Engineer: The surface this minibinder covers is a patch of strands, flanked by a helix and several loops, on a CobW/HypB/UreG nucleotide-binding domain-containing protein from Eubacteriales.

The target is: MPKKDPIPVYIFTGFLESGKTRFIKEILADPGFTENERTALLLCEEGIEEYDEQELLRYGTALVPIESASRLTPNILKRVEQKYDPDRILIEYNGMWKLDDLTSVFPARWELYQIVTTVDASTFALYSANMGPMMFEHITTADLVVFNRCTDALKEMLYQKNIRAMNPRATIYLDDVDGNSEDYARNMPLPFDLNADIIDIGDEDYGLWYIDATGDPSKYDGKTIRFRAQVYVGGNVPSGSFVPGRFGMVCCADDVTFLGFLCRYPNAKDLKLRDWVRVTASVTVEALPQYRGEGPVLHAVEVVPADRPAEELVYFN

The starting binder is: GLSREGRIKLMKIILMFLKKEVYFFFLNYINTEDPGDDNERAFKSYQKALKKYLKALKAFQEFLKQ

Structure prediction before any mutation:
Amino acid sequence: MPKKDPIPVYIFTGFLESGKTRFIKEILADPGFTENERTALLLCEEGIEEYDEQELLRYGTALVPIESASRLTPNILKRVEQKYDPDRILIEYNGMWKLDDLTSVFPARWELYQIVTTVDASTFALYSANMGPMMFEHITTADLVVFNRCTDALKEMLYQKNIRAMNPRATIYLDDVDGNSEDYARNMPLPFDLNADIIDIGDEDYGLWYIDATGDPSKYDGKTIRFRAQVYVGGNVPSGSFVPGRFGMVCCADDVTFLGFLCRYPNAKDLKLRDWVRVTASVTVEALPQYRGEGPVLHAVEVVPADRPAEELVYFN
Amino acid sequence: GLSREGRIKLMKIILMFLKKEVYFFFLNYINTEDPGDDNERAFKSYQKALKKYLKALKAFQEFLKQ
Repeated sequence: MPKKDPIPVYIFTGFLESGKTRFIKEILADPGFTENERTALLLCEEGIEEYDEQELLRYGTALVPIESASRLTPNILKRVEQKYDPDRILIEYNGMWKLDDLTSVFPARWELYQIVTTVDASTFALYSANMGPMMFEHITTADLVVFNRCTDALKEMLYQKNIRAMNPRATIYLDDVDGNSEDYARNMPLPFDLNADIIDIGDEDYGLWYIDATGDPSKYDGKTIRFRAQVYVGGNVPSGSFVPGRFGMVCCADDVTFLGFLCRYPNAKDLKLRDWVRVTASVTVEALPQYRGEGPVLHAVEVVPADRPAEELVYFN
Repeated sequence: GLSREGRIKLMKIILMFLKKEVYFFFLNYINTEDPGDDNERAFKSYQKALKKYLKALKAFQEFLKQ
């Protein structure tokens, strides 16, 4: 049977009054997120009156109340999918309901993309002894945590508690009541500039570059790129060529894939398998047997030794 | 409305969401085994996700220059 595309699902967790509704409304109002797409917002929490259904419709968003946990069934969720034909699903989940009760009943096309947790910072401080296990679970499962209503004192407490130890991978923001925001880690990798004379591709951006160049190679035709890579030579690699690339974690299992393009370089014979190099290369678009049509081919301008990076695997997180 | 810092946060979060969509649609495309309508659809969905991410990223970079 023909497969259909997955439907990305965004789950918003946190206790009632933690800021879920306000945050969802901010996201849905951004045209970069919602433009020309259909969104279904499943409301599994009190507070339907906080939403203006006509405003949501202007953003292409259908509001779908789920009144009790007993209505979380595969059949009901499939009917929602069929009725609204969404490109994406947002779920304002009840902070007292078990996340597994929701994810275990997802229809086949529904794929969990993000868990977003909001926390009232004053509630976190107050309830650490009594509500800690549940609040801890909300934080530990998240891909993004937003602490709301932070005062300077509450921010200091959150830094002292070392929230990073509770969740080593999540992005964490600390918001005050005036609308100011502070990044707990203060790091967001910036992308490369396609109009630069040399497009510098950092280690954190290699995976995205590989995906983009694979899918739309003409964008890079005639451009010059620079990146750190490991050398692949041997096998079916033509004389006068090598494959500078990186090993990437393509899925959560043990499936590691080498991500690289053929690079023509007259001195390729001097390179050794698994050497680390920095490559500066021009890009052309060519038809090669390994492509399903045309793909990028690199022409090295410079290949110099480079240090082994601290993180040798490329992740797509 | 949002302060400048609040707007930067929102744009970063939307970029994070869109970047993860690019990854998952790319995996969907490369896991489509045979040429045909399913492969073409998967490729177009990946391209759409990528174009959205790159457009949002360019808008963010331009906002930072202000």

How do they fit together?

Analyst: The binder's first helix lies across the target's Tyr10, Ile27, Phe33 and Tyr113, while its second reaches acidic loops. All structures and binding effects here are computed, not measured. Each step mutates the incumbent, the best design so far, and is compared with it.

Engineer: The first step is E21Y with V22E. The binder's Glu21 hydrogen-bonds to the target's Tyr10 and pairs with its Arg88, while Val22 grazes target Ile211. What happens?

Analyst: Predicted affinity is about the same, so the start remains the incumbent. Tyr21 rests against the target's Pro8 and Tyr113 without those polar links, and Glu22 finds no lasting partner. The binder shifts and gains a salt bridge elsewhere, which may compensate.

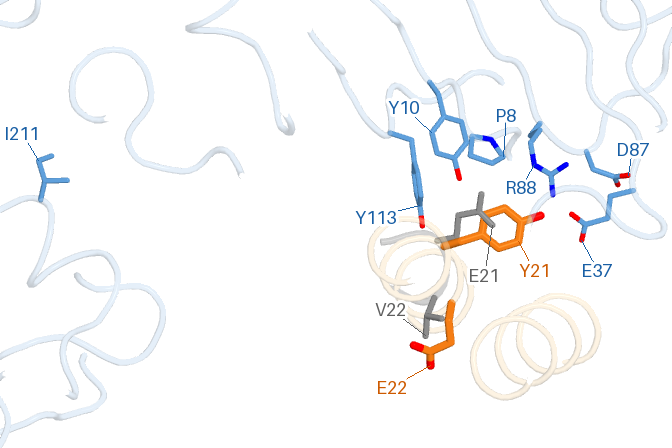
E21Y and V22E near the target's Tyr10, Arg88 and Tyr113, with old side chains gray, new ones orange and target residues blue. These views use one predicted model apiece and draw its polar contacts as dashes; the text goes by what most predictions agree on, which may be fewer bonds.

Engineer: What about K20Q with F24M? Lys20 touches the target's Tyr113 and Gln114, and Phe24 its Glu111 and Tyr113.

Analyst: Computed binding goes up, and both mutations carry forward. Gln20 keeps only target Tyr113, while Met24 keeps both of the ring's partners. Flexible methionine may fit more easily, but this step alone cannot assign credit.

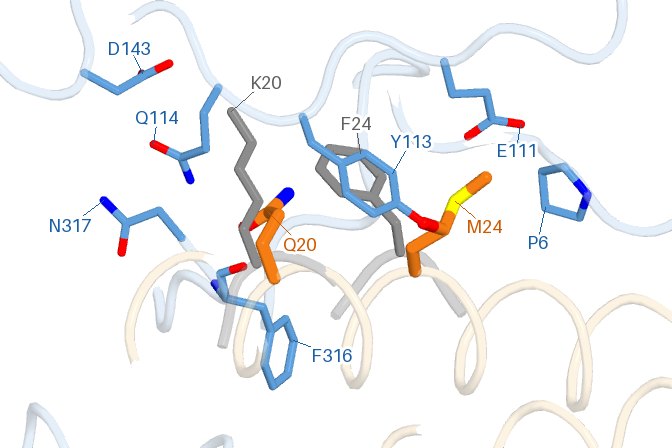
K20Q and F24M beside the target's Glu111, Tyr113 and Gln114.

Engineer: Next come F17L and D38K. Phe17 sits among the target's Tyr10, Ile27, Phe33, Gln114 and Val116, whereas Asp38 just brushes its Lys3.

Analyst: That is a predicted loss, and the incumbent stays. Leu17 no longer reaches target Val116, and Lys38 meets target Pro2. Leucine probably underfills this largely hydrophobic pocket, though the charge reversal could also matter.

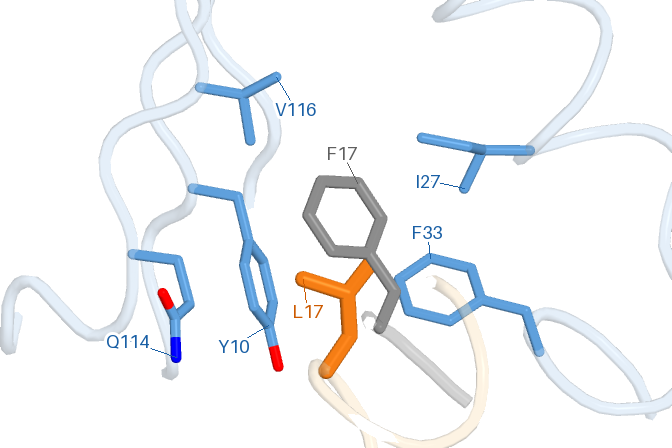
F17L among the target's Tyr10, Ile27, Phe33 and Val116.

Engineer: And L27I with N28R? Leu27 skims the target's Val250, and Asn28 leans on its Pro6.

Analyst: Computed binding hardly moves, so neither is kept. The pose shifts, with Ile27 faintly touching target Thr257 and Arg28 still against target Pro6. Both positions seem peripheral.

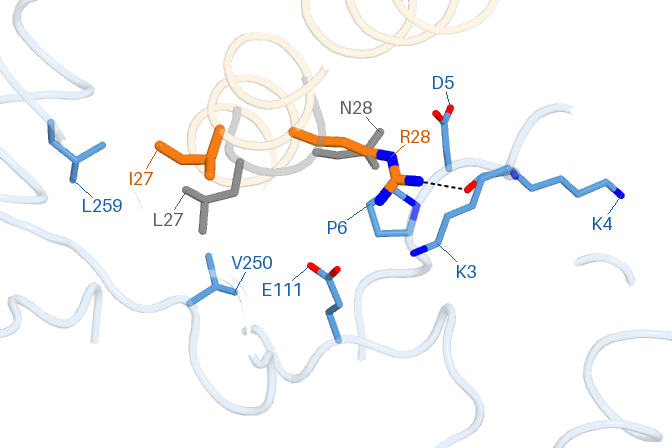
L27I and N28R near the target's Pro6 and Val250.

Engineer: Q20K restores lysine where the binder's Gln20 touches the target's Tyr113. How does it fare?

Analyst: Predicted affinity is higher, making this the incumbent. Lys20 touches the same tyrosine, and binder Ser3 gains a hydrogen bond to target Asn180, so the local contacts offer little explanation. The design now differs from the start only by F24M, which isolates that mutation as a predicted gain.

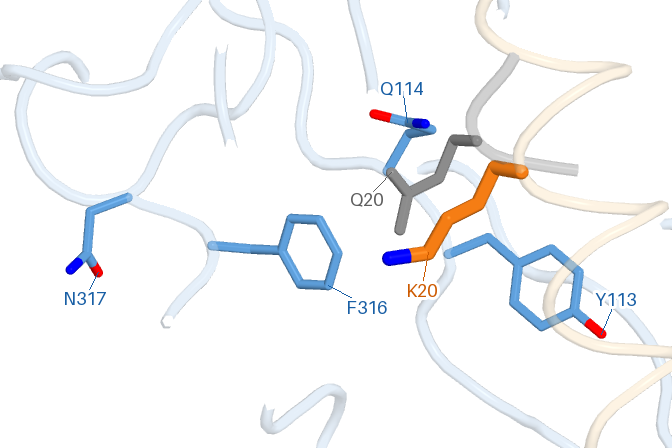
Q20K beside the target's Tyr113 and Gln114.

Engineer: Now take E21I with D38P. Glu21 hydrogen-bonds to the target's Tyr10 and lies against its Pro8 and Tyr113. Asp38 scarcely reaches target Lys3.

Analyst: Computed binding goes down, and both are dropped. Ile21 touches the same three residues but cannot make the hydrogen bond, and Pro38 has no stable contact. The missing bond may matter, although the Tyr21 variant managed without it. Proline could also disturb the binder's second helix.

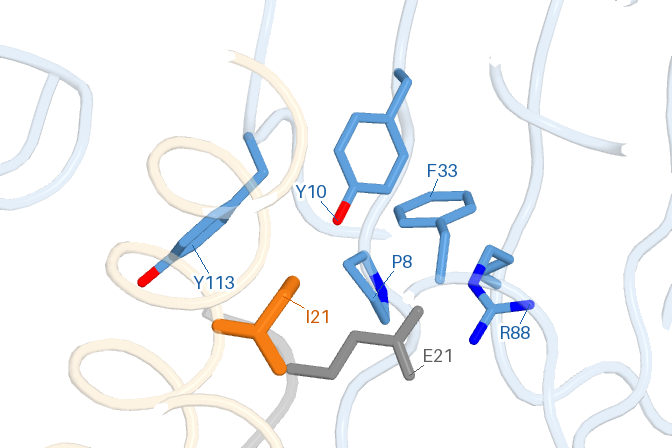
E21I among the target's Pro8, Tyr10 and Tyr113.

Engineer: What does M24W do alone? Met24 currently rests on the target's Tyr113.

Analyst: It gives a predicted loss, so methionine stays. Trp24 hydrogen-bonds to the target's Glu111 and Tyr113 and reaches its Val250 and Cys251, but binder Lys20 loses contact with that tyrosine. Since phenylalanine also ranks below methionine, a bulky ring may fit awkwardly here, however much it touches.

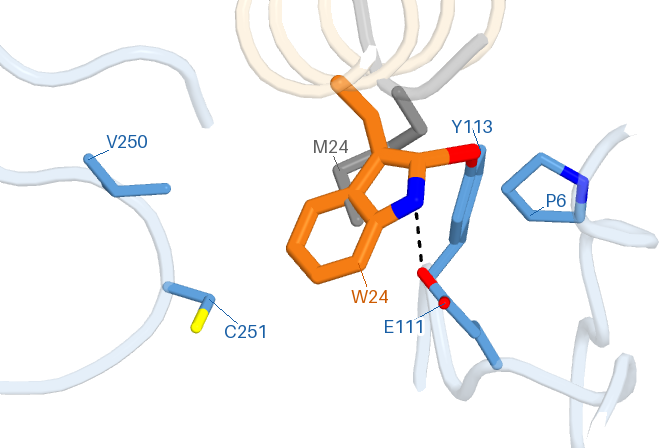
M24W with the target's Glu111, Tyr113, Val250 and Cys251.

Engineer: Then I13V with K52N. Ile13 contacts the target's Phe23, Leu144 and Tyr173. Lys52 hydrogen-bonds to the backbone of target Phe33 and forms a salt bridge with its Glu37, close to its Arg88.

Analyst: This is a predicted gain, and both join the incumbent. Val13 retains the target's Phe23 and Leu144, while Asn52 hydrogen-bonds to target Glu37. A neutral amide plausibly holds that acid without repelling the nearby arginine, but valine's share cannot be separated.

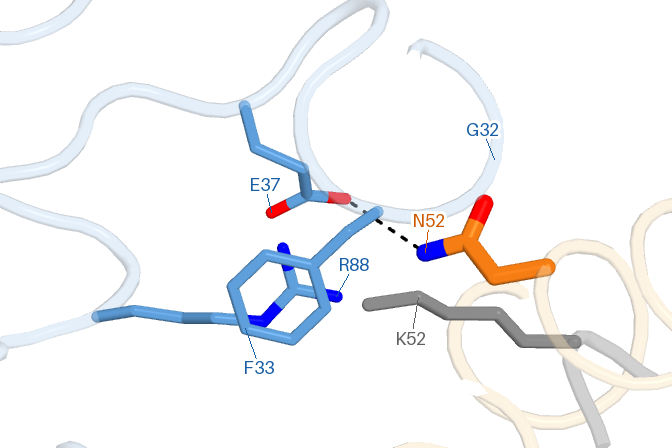
K52N near the target's Phe33, Glu37 and Arg88.

Engineer: How about M16L with F25E? Met16 lightly touches the target's Gln114, Leu144 and Thr171, and Phe25 covers its Asp5, Pro6 and Pro8.

Analyst: Predicted affinity is far lower, and the incumbent stands. Leu16 remains marginal, Glu25 only grazes target Pro6, and binder Arg7 loses its salt bridge to target Asp30. Rings stack well on prolines, so replacing one with an acid, next to an aspartate, is the likelier cause.

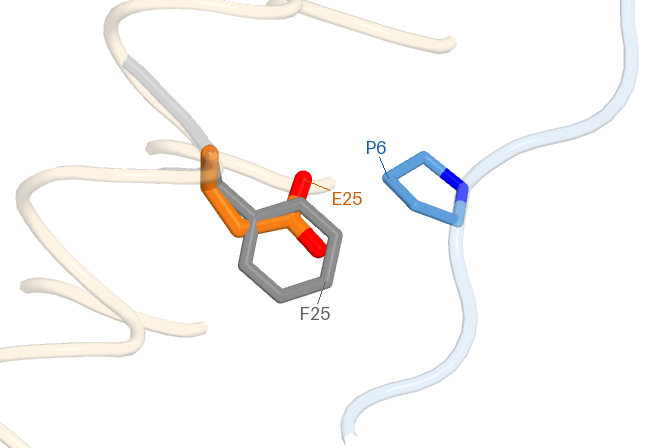
F25E beside the target's Pro6, with the old binder laid onto the new pose.

Engineer: Another step pairs F17L with F25Y. Phe17 occupies the pocket that includes the target's Ile27 and Val116, and Phe25 lies along its Asp5, Pro6 and Pro8.

Analyst: Computed binding goes down, so both phenylalanines stay. Tyr25 preserves the ring's contacts and adds a hydrogen bond to the backbone of target Pro6. Leu17 loses the target's Ile27 and Val116. Two predicted losses now share F17L, which suggests poor pocket filling, though neither isolates it.

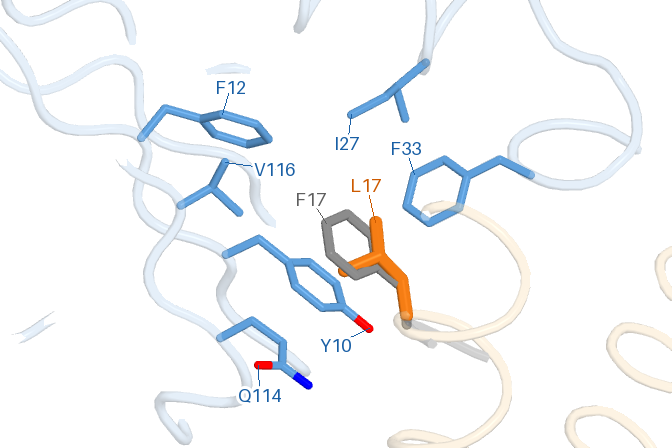
F17L with the target's Tyr10, Ile27, Phe33 and Val116.

Engineer: What of K48R, where the binder's Lys48 forms a salt bridge with the target's Glu37?

Analyst: Predicted affinity is essentially unchanged, and lysine remains. Arg48 keeps that bridge, adds another to target Asp87 and hydrogen-bonds to the backbone of target Asn36. The cost of shedding water and ordering a long side chain may cancel those additions.

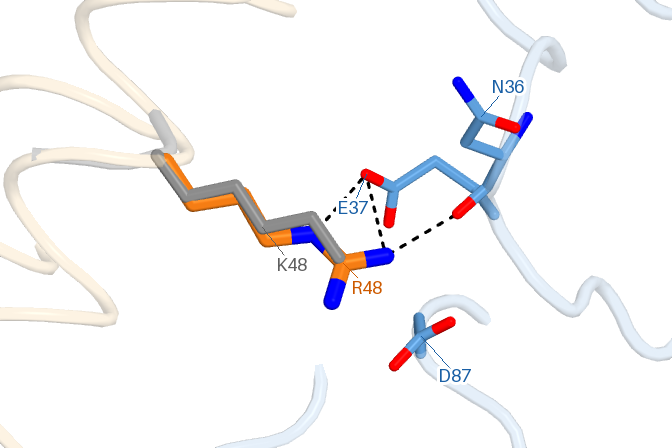
K48R near the target's Asn36, Glu37 and Asp87, with the old binder overlaid on the new pose.

Engineer: Consider S3K with E21L. Ser3 hydrogen-bonds to the target's Asn180 and Gly179 backbone. Glu21 bonds to target Tyr10 and pairs with its Arg88.

Analyst: The predicted loss is large, and neither is adopted. The binder cannot be placed reliably, so its new contacts are unknown. Removing polar anchors at two separate sites may be responsible.

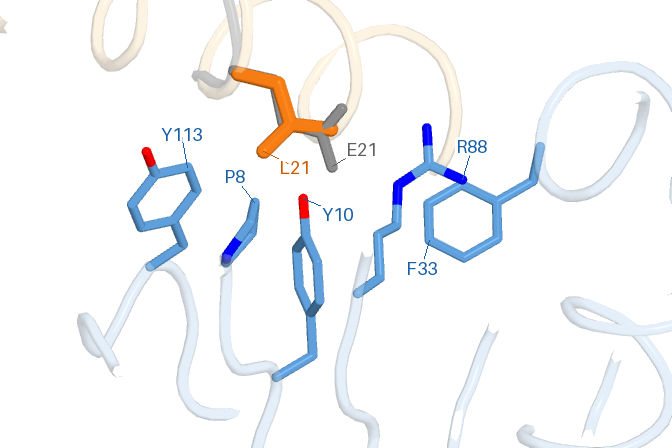
E21L near the target's Tyr10, Arg88 and Tyr113, with the variant laid onto the earlier design's pose.

Engineer: And S3V with I14L? Ser3 has those same hydrogen bonds, and Ile14 sits against the target's Asp30 and Phe33.

Analyst: Computed binding goes down sharply, leaving the incumbent in place. Val3 touches the target's Gly179 and Asn180 without bonding to them, while Leu14 keeps the old contacts and adds target Ile27. Both steps that replace Ser3 bring large predicted losses, hinting that its hydroxyl matters, though leucine's different shape could contribute.

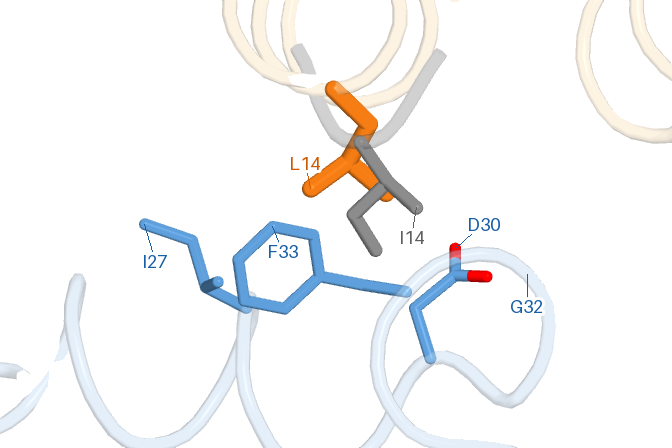
I14L against the target's Ile27, Asp30 and Phe33.

Engineer: Next are P35D and A42K. The binder's Pro35, in a loop, has no steady partner, and Ala42 only brushes the target's Asp5.

Analyst: Computed binding stays level, so the incumbent holds. Neither new side chain engages the target consistently, which probably explains the tolerance for charge.

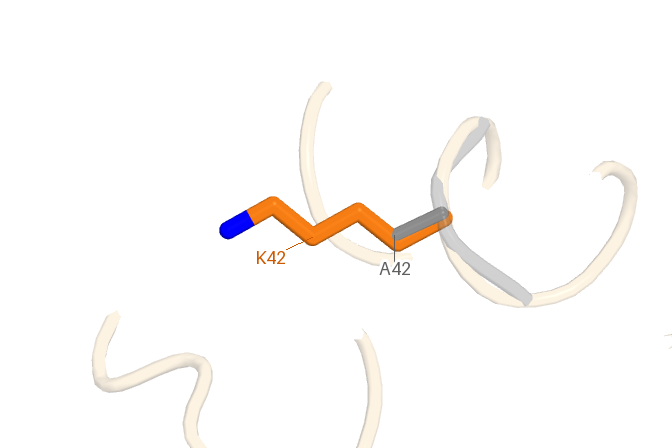
A42K, with the old binder laid onto the new pose and no target residue close enough to draw.

Engineer: What about R7Q with Y53F? Arg7 forms a salt bridge with the target's Asp30, and Tyr53 makes no lasting contact.

Analyst: There is no clear predicted gain or loss, and neither is retained. Gln7 just skims target Asp30, while Phe53 meets target Leu208 and binder Lys19 pairs with target Asp205. These new contacts may offset the lost bridge.

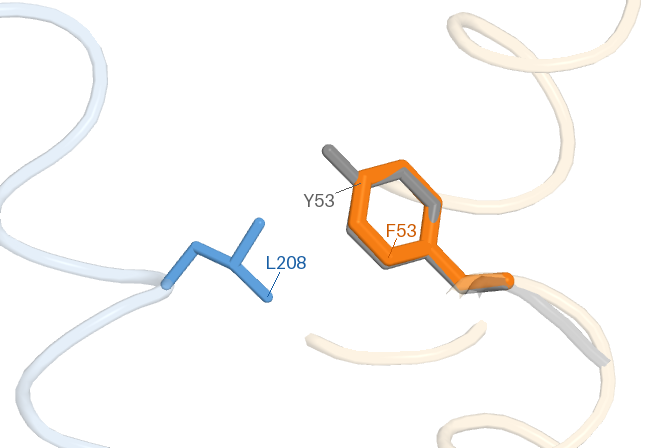
Y53F beside the target's Leu208, with the old binder overlaid on the new pose.

Engineer: Which design ranks highest overall?

Analyst: The one carrying I13V, F24M and K52N. Its predicted affinity is far higher than the start's, and its interface is modelled with confidence.

Its sequence is: GLSREGRIKLMKVILMFLKKEVYMFFLNYINTEDPGDDNERAFKSYQKALKNYLKALKAFQEFLKQ

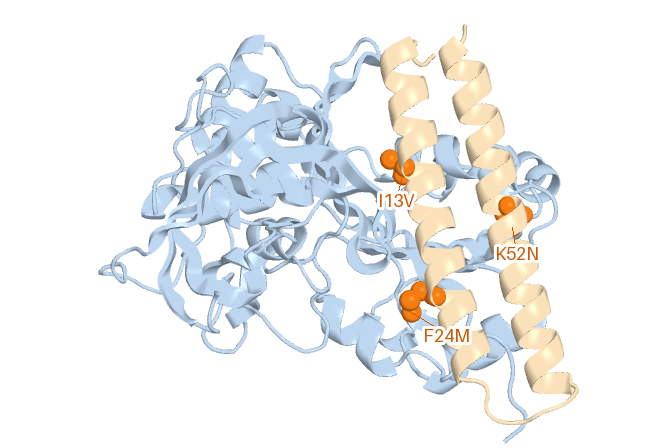
The whole complex, with the target pale blue, the binder pale orange and the side chains changed by I13V, F24M and K52N as orange spheres.

Engineer: So what does this target want from a binder?

Analyst: The predictions favor a hydrophobic face on the binder's first helix, built from Leu10, Val13, Ile14 and Phe17, with that ring reaching the target's Val116. Further along, they favor lysine over glutamine at 20, flexible methionine at 24 beside target Tyr113, and a ring at 25 over the target's prolines.

Around that core, the favored design has polar anchors: Ser3 to the target's Gly179 and Asn180, Glu21 to its Tyr10 and Arg88, and neutral Asn52 to its Glu37. Much of this evidence comes from paired mutations, so individual credit is tentative.

The predictions argue against large aromatics at binder position 24 and, less directly, against shrinking Phe17, putting an acid at 25, replacing Ser3 or making position 21 aliphatic. Extra contacts alone, as with the binder's Trp24 or Arg48, do not ensure a predicted gain.